# Shaping a nanobody interface against Gp34.23

The starting design is a 118-residue nanobody set against a mostly helical face of its target, Gp34.23.

Target sequence: MNCKKKVEVTQTQAQAIEEGKKHYLKMAHEDSEKVIRICGEFKPWEFMRLVFVAEHFLADIGAKPPWEESFAPLNSISPLDLRRAIKYGYVIKEDVENGKAA

Starting nanobody: ELQLVESGGGLVQAGGSLTVSCAASGFTSNAAAMHWSRQAPGKERELVATIIIIGRKYYADTVKGRFTISRDNAKNTLYLQMNSLKPEDTAMYYCARWDDDDDNAFYWGQGTQVTVSG

In silico complex, binder last:
Amino acid sequence: MNCKKKVEVTQTQAQAIEEGKKHYLKMAHEDSEKVIRICGEFKPWEFMRLVFVAEHFLADIGAKPPWEESFAPLNSISPLDLRRAIKYGYVIKEDVENGKAA
Amino acid sequence: ELQLVESGGGLVQAGGSLTVSCAASGFTSNAAAMHWSRQAPGKERELVATIIIIGRKYYADTVKGRFTISRDNAKNTLYLQMNSLKPEDTAMYYCARWDDDDDNAFYWGQGTQVTVSG
């Protein structure tokens, strides 16, 4: 059975994704009752994905400010690709940070 | 089957208040994000207010301080409390829902008209 292709991301995008996962997992562990209320049981990874992707969706549609600092590379990833990267993983392509400037 | 139905729109005088509601039916889980948008005649649709599943809220600058978004998960209902209404708030108000799904499931309601006179 052929699996779906993994999202390709730059090194700086990968770093931003991992930082975001860490941040929202910390949020989940700091309030386990909220996780249970939202997810039905203690599912910190599901909570992390739901909240991270929702926040990114809002940034993408302009409902909140774009990501800043260490999170800024997320601004070049679609919400669907972020969700896929978190749920199914990603592969790192050559870092072409200059590509946005070029 | 899966539906968002807005209600509570109507005619109100400037300076007045109004609450619009969006009832969700057929959904089995809480939305990851919900928002209100509005569209006035001859204008582009504008994001008004957003709430995500953890309760964090965001507002357009044009309504900040006057409008409040909230949700009642037990009733599967989204609310927009609108205070200090101005004629410029006259628009069709639409609720939208975004679910955490592989296909980026996004749902819209049919809208409810809010008209601010005076």

Every structure and binding outcome here is computed rather than measured. Residues are numbered sequentially along each chain, not by an antibody scheme.

In the binder's CDR2, Ile52 rests against target Ala54, Glu55 and Leu58, Ile53 and Ile54 meet target Ile38, and Arg56 forms a salt bridge with target Glu55. In CDR3, Trp98 and Phe106 lean on target Phe57, while Asp100 pairs with target Arg49 and Arg83, and Asp102 with Arg83. Each candidate applies one or more swaps to the incumbent, the best design so far.

## CDR2 and its neighbouring loops

With Ile52Leu + Arg56Tyr + Asp102Glu, the nanobody is predicted to bind far less readily. The model cannot place it reliably, so there are no new contacts to read. The swaps reshape a side chain beside target Leu58, remove the charge facing target Glu55 and lengthen the acid facing target Arg83, but none can be blamed individually. The starting design stays.

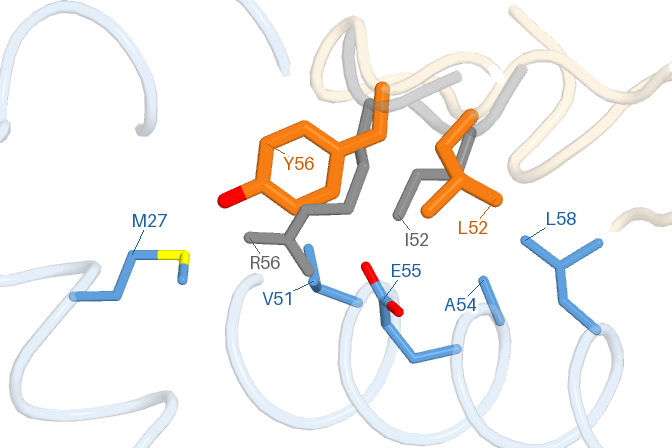
Ile52Leu + Arg56Tyr near target Ala54, Glu55 and Leu58, with old side chains in gray, new ones in orange and target residues in blue. Here and below, any dashes link polar atoms that lie close in one sampled model; a bond that most other predictions lack is treated as absent in the text.

The Ala32Val + Ile54Thr + Asp101Ser variant is a stronger predicted binder than the incumbent. Val32 settles against target Ala54, which alanine only grazes. Thr54 keeps target Ile38 and Val51 but gives up Phe47, and Ser101 gains a backbone hydrogen bond with target Arg83. Elsewhere, binder Ala33 meets target Phe57, while binder Tyr58 loses its hydrogen bond to target Glu55. A closer CDR1 fit may contribute, though the credit cannot be divided. All three swaps carry forward.

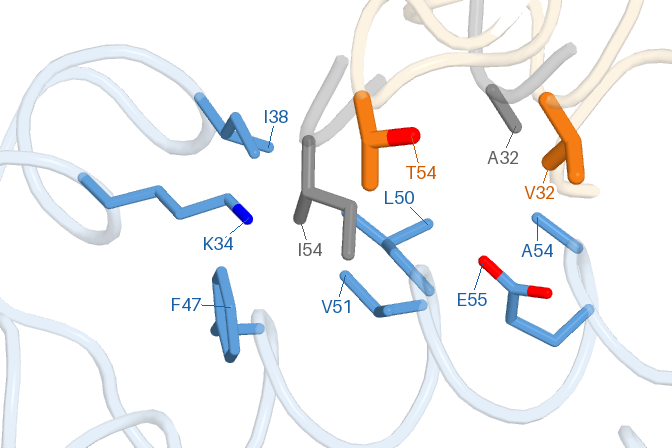
Ile54Thr + Ala32Val among target Ile38, Phe47, Val51 and Ala54.

Per the model, Thr54Leu probably lowers affinity. Threonine contacts target Ile38 and Val51; leucine keeps Val51 and trades Ile38 for Lys34 and Phe47. Binder Asp102 also gains a salt bridge with target Lys87. The contacts do not explain the loss, although leucine may be too bulky here. Thr54 stays.

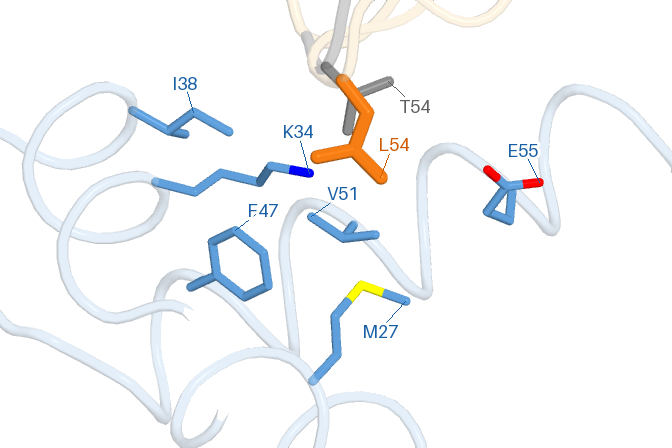
Thr54Leu beside target Lys34, Ile38, Phe47 and Val51.

The next change is Ile52Thr + Ser101Asp + Asp102Glu, and the modelled hold on the target is looser. The smaller, more polar Thr52 keeps target Leu58 but loses Ala54. Asp101 retains the backbone hydrogen bond with target Arg83. Glu102 moves its salt bridge from target Arg83 to Lys87 and still hydrogen-bonds to Tyr88, but loses its packing there and its backbone bond with Arg84. Either loop could be responsible, and the incumbent stands.

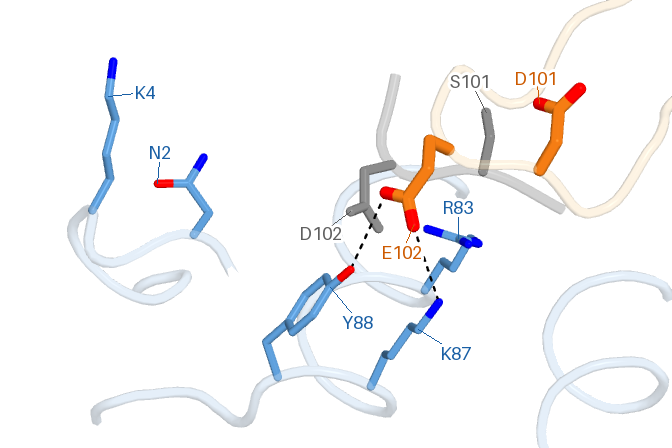
Asp102Glu + Ser101Asp near target Arg83, Lys87 and Tyr88.

The computed binding call for Thr50Trp + Ile52Lys + Arg56His is a large loss, and no dependable bound arrangement emerges. In the incumbent, Thr50 and Ile52 both touch target Leu58. Adding a large ring and a charge beside that nonpolar side chain plausibly disrupts the fit, and the arginine that pairs with target Glu55 goes too. The candidate is dropped.

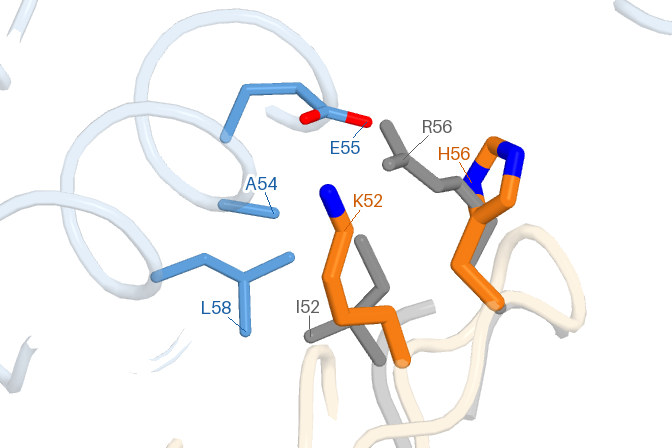
Ile52Lys + Arg56His, laid onto the earlier design's pose, beside target Ala54, Glu55 and Leu58.

The takeaway for Ala33Leu + Ile53Tyr + Asp103Glu is that predicted binding deteriorates. Leu33 reaches beyond target Phe57 to Leu58 and Ile61, Tyr53 keeps target Ile38 and Leu50, and Glu103 remains peripheral. However, binder Val32 and Ile52 both lose target Ala54, and binder Thr54 loses target Val51. The added bulk may prop these neighbours away from the helix. None of the swaps is kept.

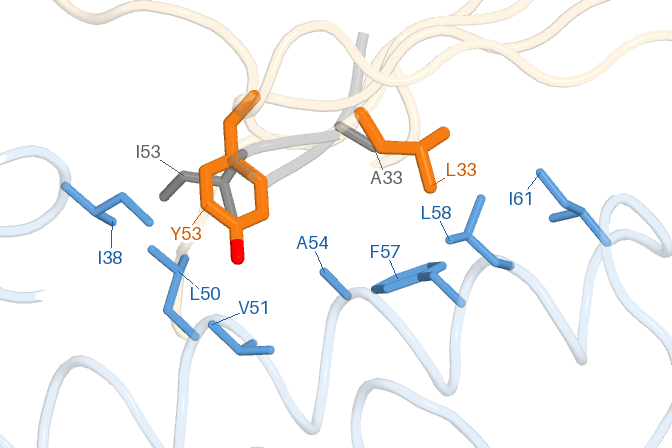
Ile53Tyr + Ala33Leu among target Ile38, Leu50, Phe57, Leu58 and Ile61.

## The CDR3 edge and the CDR2 tip

Given Arg56Asn + Ser101Trp + Asp103Gln, the nanobody is expected to bind less readily. Asn56 replaces the salt bridge to target Glu55 with a hydrogen bond. Trp101 spreads over target Val53, Phe57, Pro79 and Arg83 but lacks serine's backbone bond, and Gln103 loses faint contact with target Lys4 and Leu80. The extra nonpolar surface apparently fails to offset the other changes, so the incumbent remains.

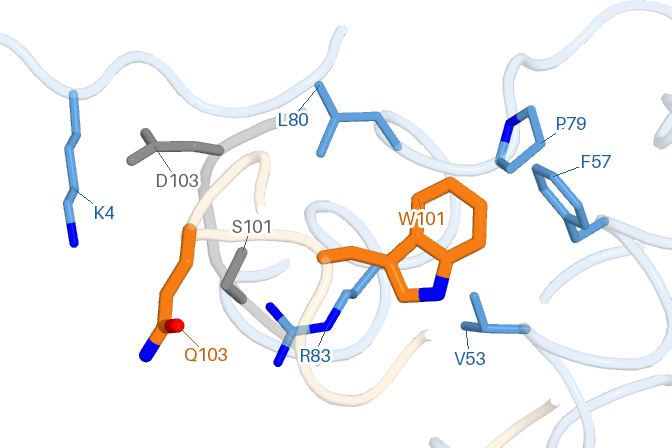
Ser101Trp + Asp103Gln near target Lys4, Phe57, Pro79, Leu80 and Arg83.

The Asn104Arg variant is modelled as a stronger binder than the incumbent. Asparagine only brushes target Leu80, and arginine only brushes Leu80 and Arg83, so the benefit seems indirect. Binder Trp98 now lies against target Leu80 and Arg83, and binder Val32 reaches target Val53. This may outweigh the lost polar links from binder Ser101 and Asp102 to target Arg83, and from Asp102 to target Arg84. Arg104 carries forward.

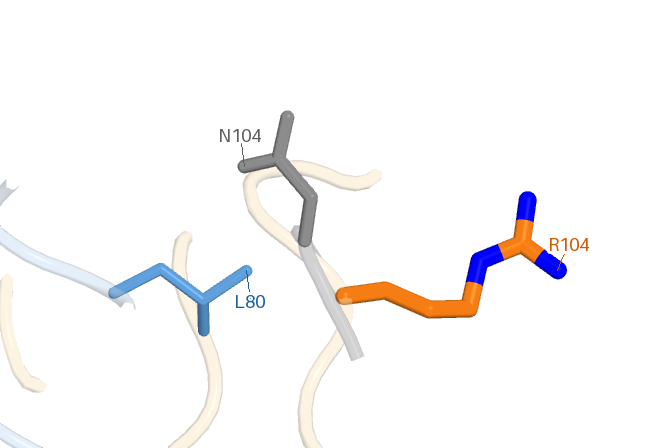
Asn104Arg beside target Leu80.

On this new incumbent, the model indicates that Thr54Leu probably lowers affinity. Leucine adds target Ile38 to threonine's contact with Val51, while binder Asp99 loses a backbone hydrogen bond with target Arg83. The swap has now fared worse in two backgrounds, suggesting that touching more of this patch does not mean fitting it better. Threonine is retained.

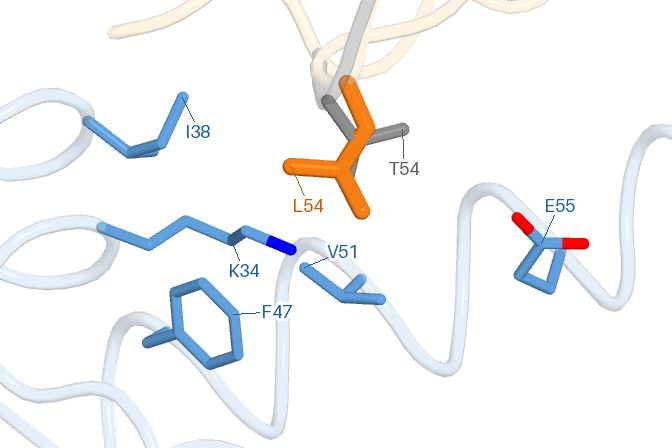
Thr54Leu near target Ile38, Phe47 and Val51.

The swap is Arg104Trp, and its computed effect is a looser hold. Tryptophan lies against target Pro79 and Leu80, where arginine makes little contact, and binder Asp102 gains salt bridges with target Arg83 and Lys87. Yet binder Trp98 loses target Leu80, and binder Val32 loses target Val53. Both contacts arrived with Arg104, which supports the inference that this position matters through the seating of other residues. Arg104 stays.

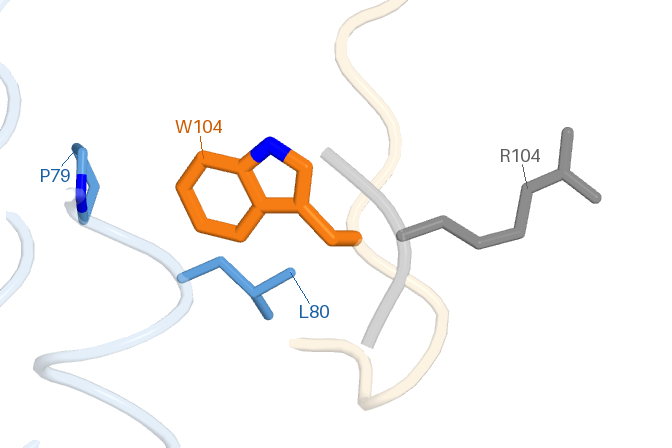
Arg104Trp next to target Pro79 and Leu80.

## The rim of the interface

For Tyr58His, the predicted binding call is a gain. Either ring rests against Ala63 in a target loop, so the local contacts offer no clear reason. Across the interface, binder Asp103 gains a salt bridge with target Arg83, and a backbone hydrogen bond with that arginine passes from binder Asp99 to Asp100. The smaller ring may let the whole nanobody settle differently. His58 joins the incumbent.

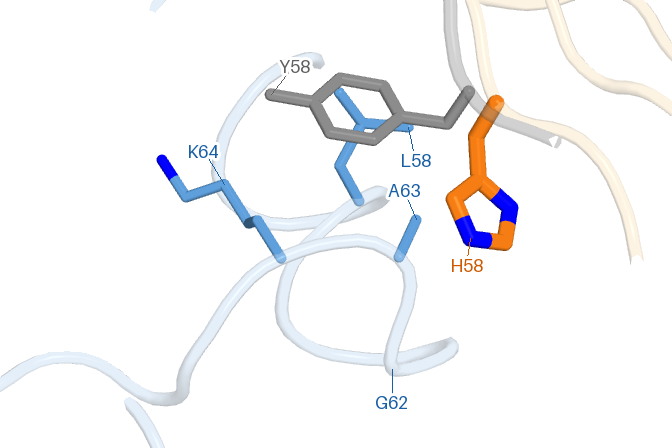
Tyr58His beside target Leu58, Gly62, Ala63 and Lys64.

Here is the takeaway for Ala105Leu: modelled binding deteriorates. Neither side chain keeps a lasting contact with the target, and no contacts change elsewhere, so the interface does not explain the result. Leucine might disturb the shape of CDR3 itself. Alanine stays.

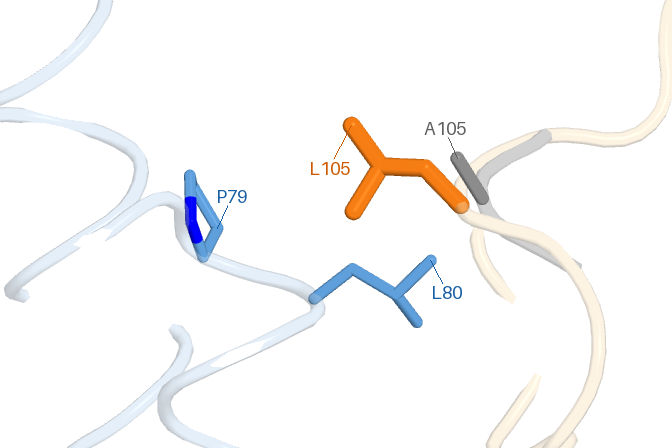
Ala105Leu shown with target Pro79 and Leu80.

## Along the target's central helix

According to the model, Ile52Lys probably lowers affinity sharply. Isoleucine sits against target Ala54 and Leu58, whereas the lysine variant cannot be positioned with any certainty. Burying a charge on this nonpolar patch is likely costly. The swap is rejected, and it could alone account for the earlier large loss with Thr50Trp + Ile52Lys + Arg56His.

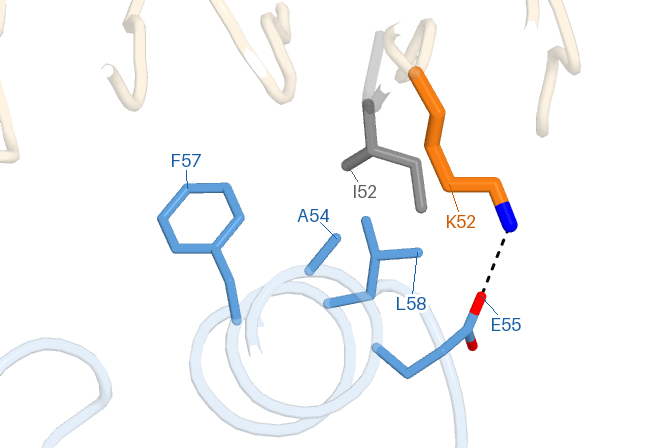
Ile52Lys among target Ala54, Glu55, Phe57 and Leu58.

Carrying Thr54Ser + Arg56Thr + Phe106Gln, the nanobody is predicted to bind less readily. Ser54 only skims target Val51 and its surroundings, and Thr56 gives up target Leu58 and the Glu55 salt bridge. Gln106 still meets target Phe57, but without an aromatic ring. Binder Val32 and Trp98 also lose some packing. Trimming several side chains may leave the interface underfilled, and the incumbent stands.

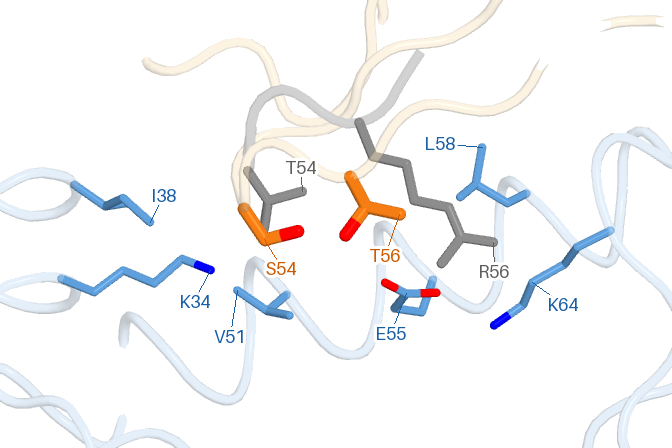
Thr54Ser + Arg56Thr near target Ile38, Val51, Glu55 and Leu58.

The Arg56His variant is about the same as the incumbent in computed binding. Histidine keeps the contact with target Leu58, losing both the salt bridge to Glu55 and arginine's closeness to the like-charged Lys64. The lost attraction and the relieved repulsion may roughly cancel. With no advantage shown, Arg56 remains.

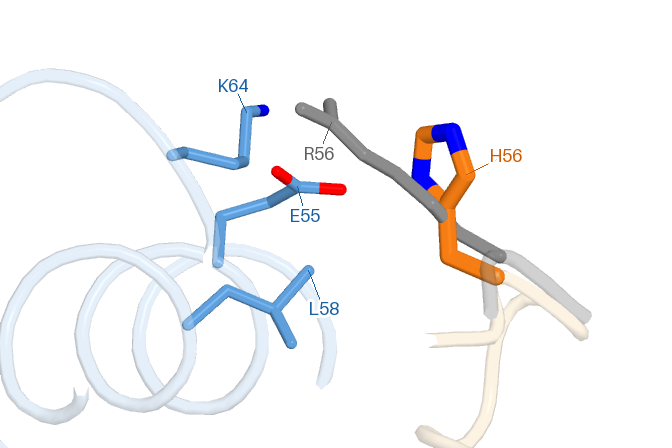
Arg56His beside target Glu55, Leu58 and Lys64.

Per the model, Val32Ala + Thr54Leu + Lys57Ile probably lowers affinity by a wide margin. Valine rests on target Val53 and Ala54, whereas alanine hardly reaches the helix. Leu54 spreads from target Val51 to Lys34, Ile38 and Phe47, and binder position 57 has no stable target contact before or after. Leucine at 54 is already unfavourable alone, and the thinner CDR1 packing may compound it. The candidate is dropped.

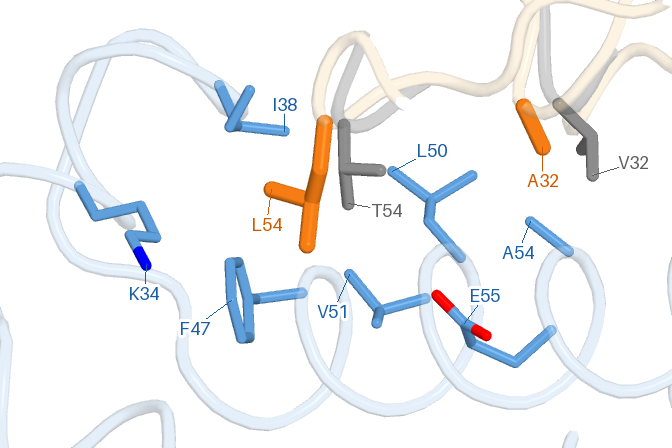
Thr54Leu + Val32Ala among target Lys34, Ile38, Phe47, Val51 and Ala54.

With the change Val32Ala + Thr54Leu + Trp98Gln, the expected hold is far looser. Here Ala32 does contact target Leu50, Val53 and Ala54, and Leu54 meets target Ile38, Phe47 and Val51. Gln98, however, only grazes target Val53, where tryptophan spans Val53, Phe57, Pro79, Leu80 and Arg83. Binder Asp100 and Asp103 also lose their salt bridges to Arg83. Losing the large ring is a plausible contributor, though no candidate isolates it. The incumbent stays.

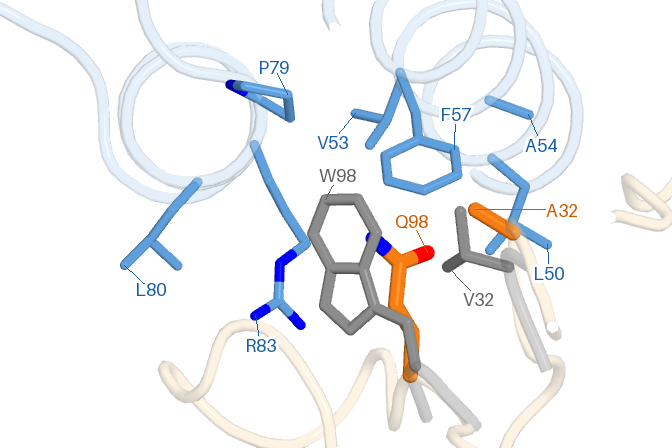
Trp98Gln + Val32Ala near target Val53, Ala54, Phe57, Pro79, Leu80 and Arg83.

## The whole interface

The best design carries Ala32Val + Ile54Thr + Tyr58His + Asp101Ser + Asn104Arg. It is predicted to bind far better than the start, with a confidently modelled interface.

Final nanobody: ELQLVESGGGLVQAGGSLTVSCAASGFTSNAVAMHWSRQAPGKERELVATIIITGRKHYADTVKGRFTISRDNAKNTLYLQMNSLKPEDTAMYYCARWDDSDDRAFYWGQGTQVTVSG

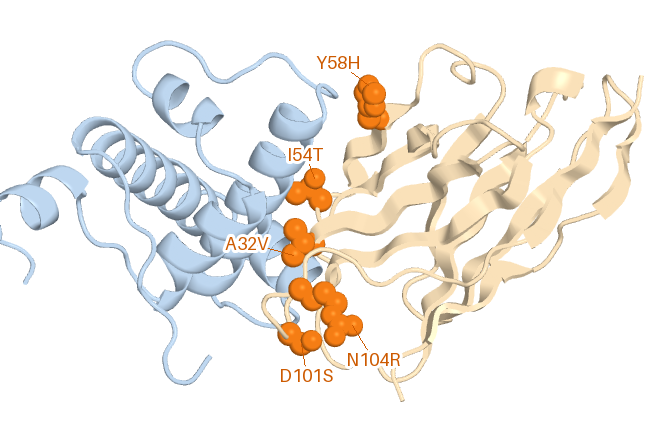
The final complex, with the target in pale blue, the binder in pale orange and side chains that differ from the start as orange spheres.

The predictions favour closely fitted nonpolar side chains along the target helix from Leu50 to Ile61. Binder Val32 and Ile52 share target Ala54, a small Ala33 and an aromatic Phe106 meet target Phe57, and Ile53 covers target Ile38 and Leu50. The broad ring of binder Trp98 links this helix to target Pro79, Leu80 and Arg83. Beside it, acids suit the target's basic patch: binder Asp100 pairs with Arg49 and Arg83, and binder Asp103 with Lys4 and Arg83.

At the binder's edges, the predictions prefer threonine to leucine at 54, histidine to tyrosine at 58, and arginine to asparagine or tryptophan at 104. Position 56 accepts histidine despite losing its salt bridge. They argue most clearly against lysine at 52, and also against leucine at 105. Evidence against shrinking Val32 or replacing Trp98 comes only from combined swaps. Overall, they discourage adding bulk that wins local contacts at the expense of the central packing.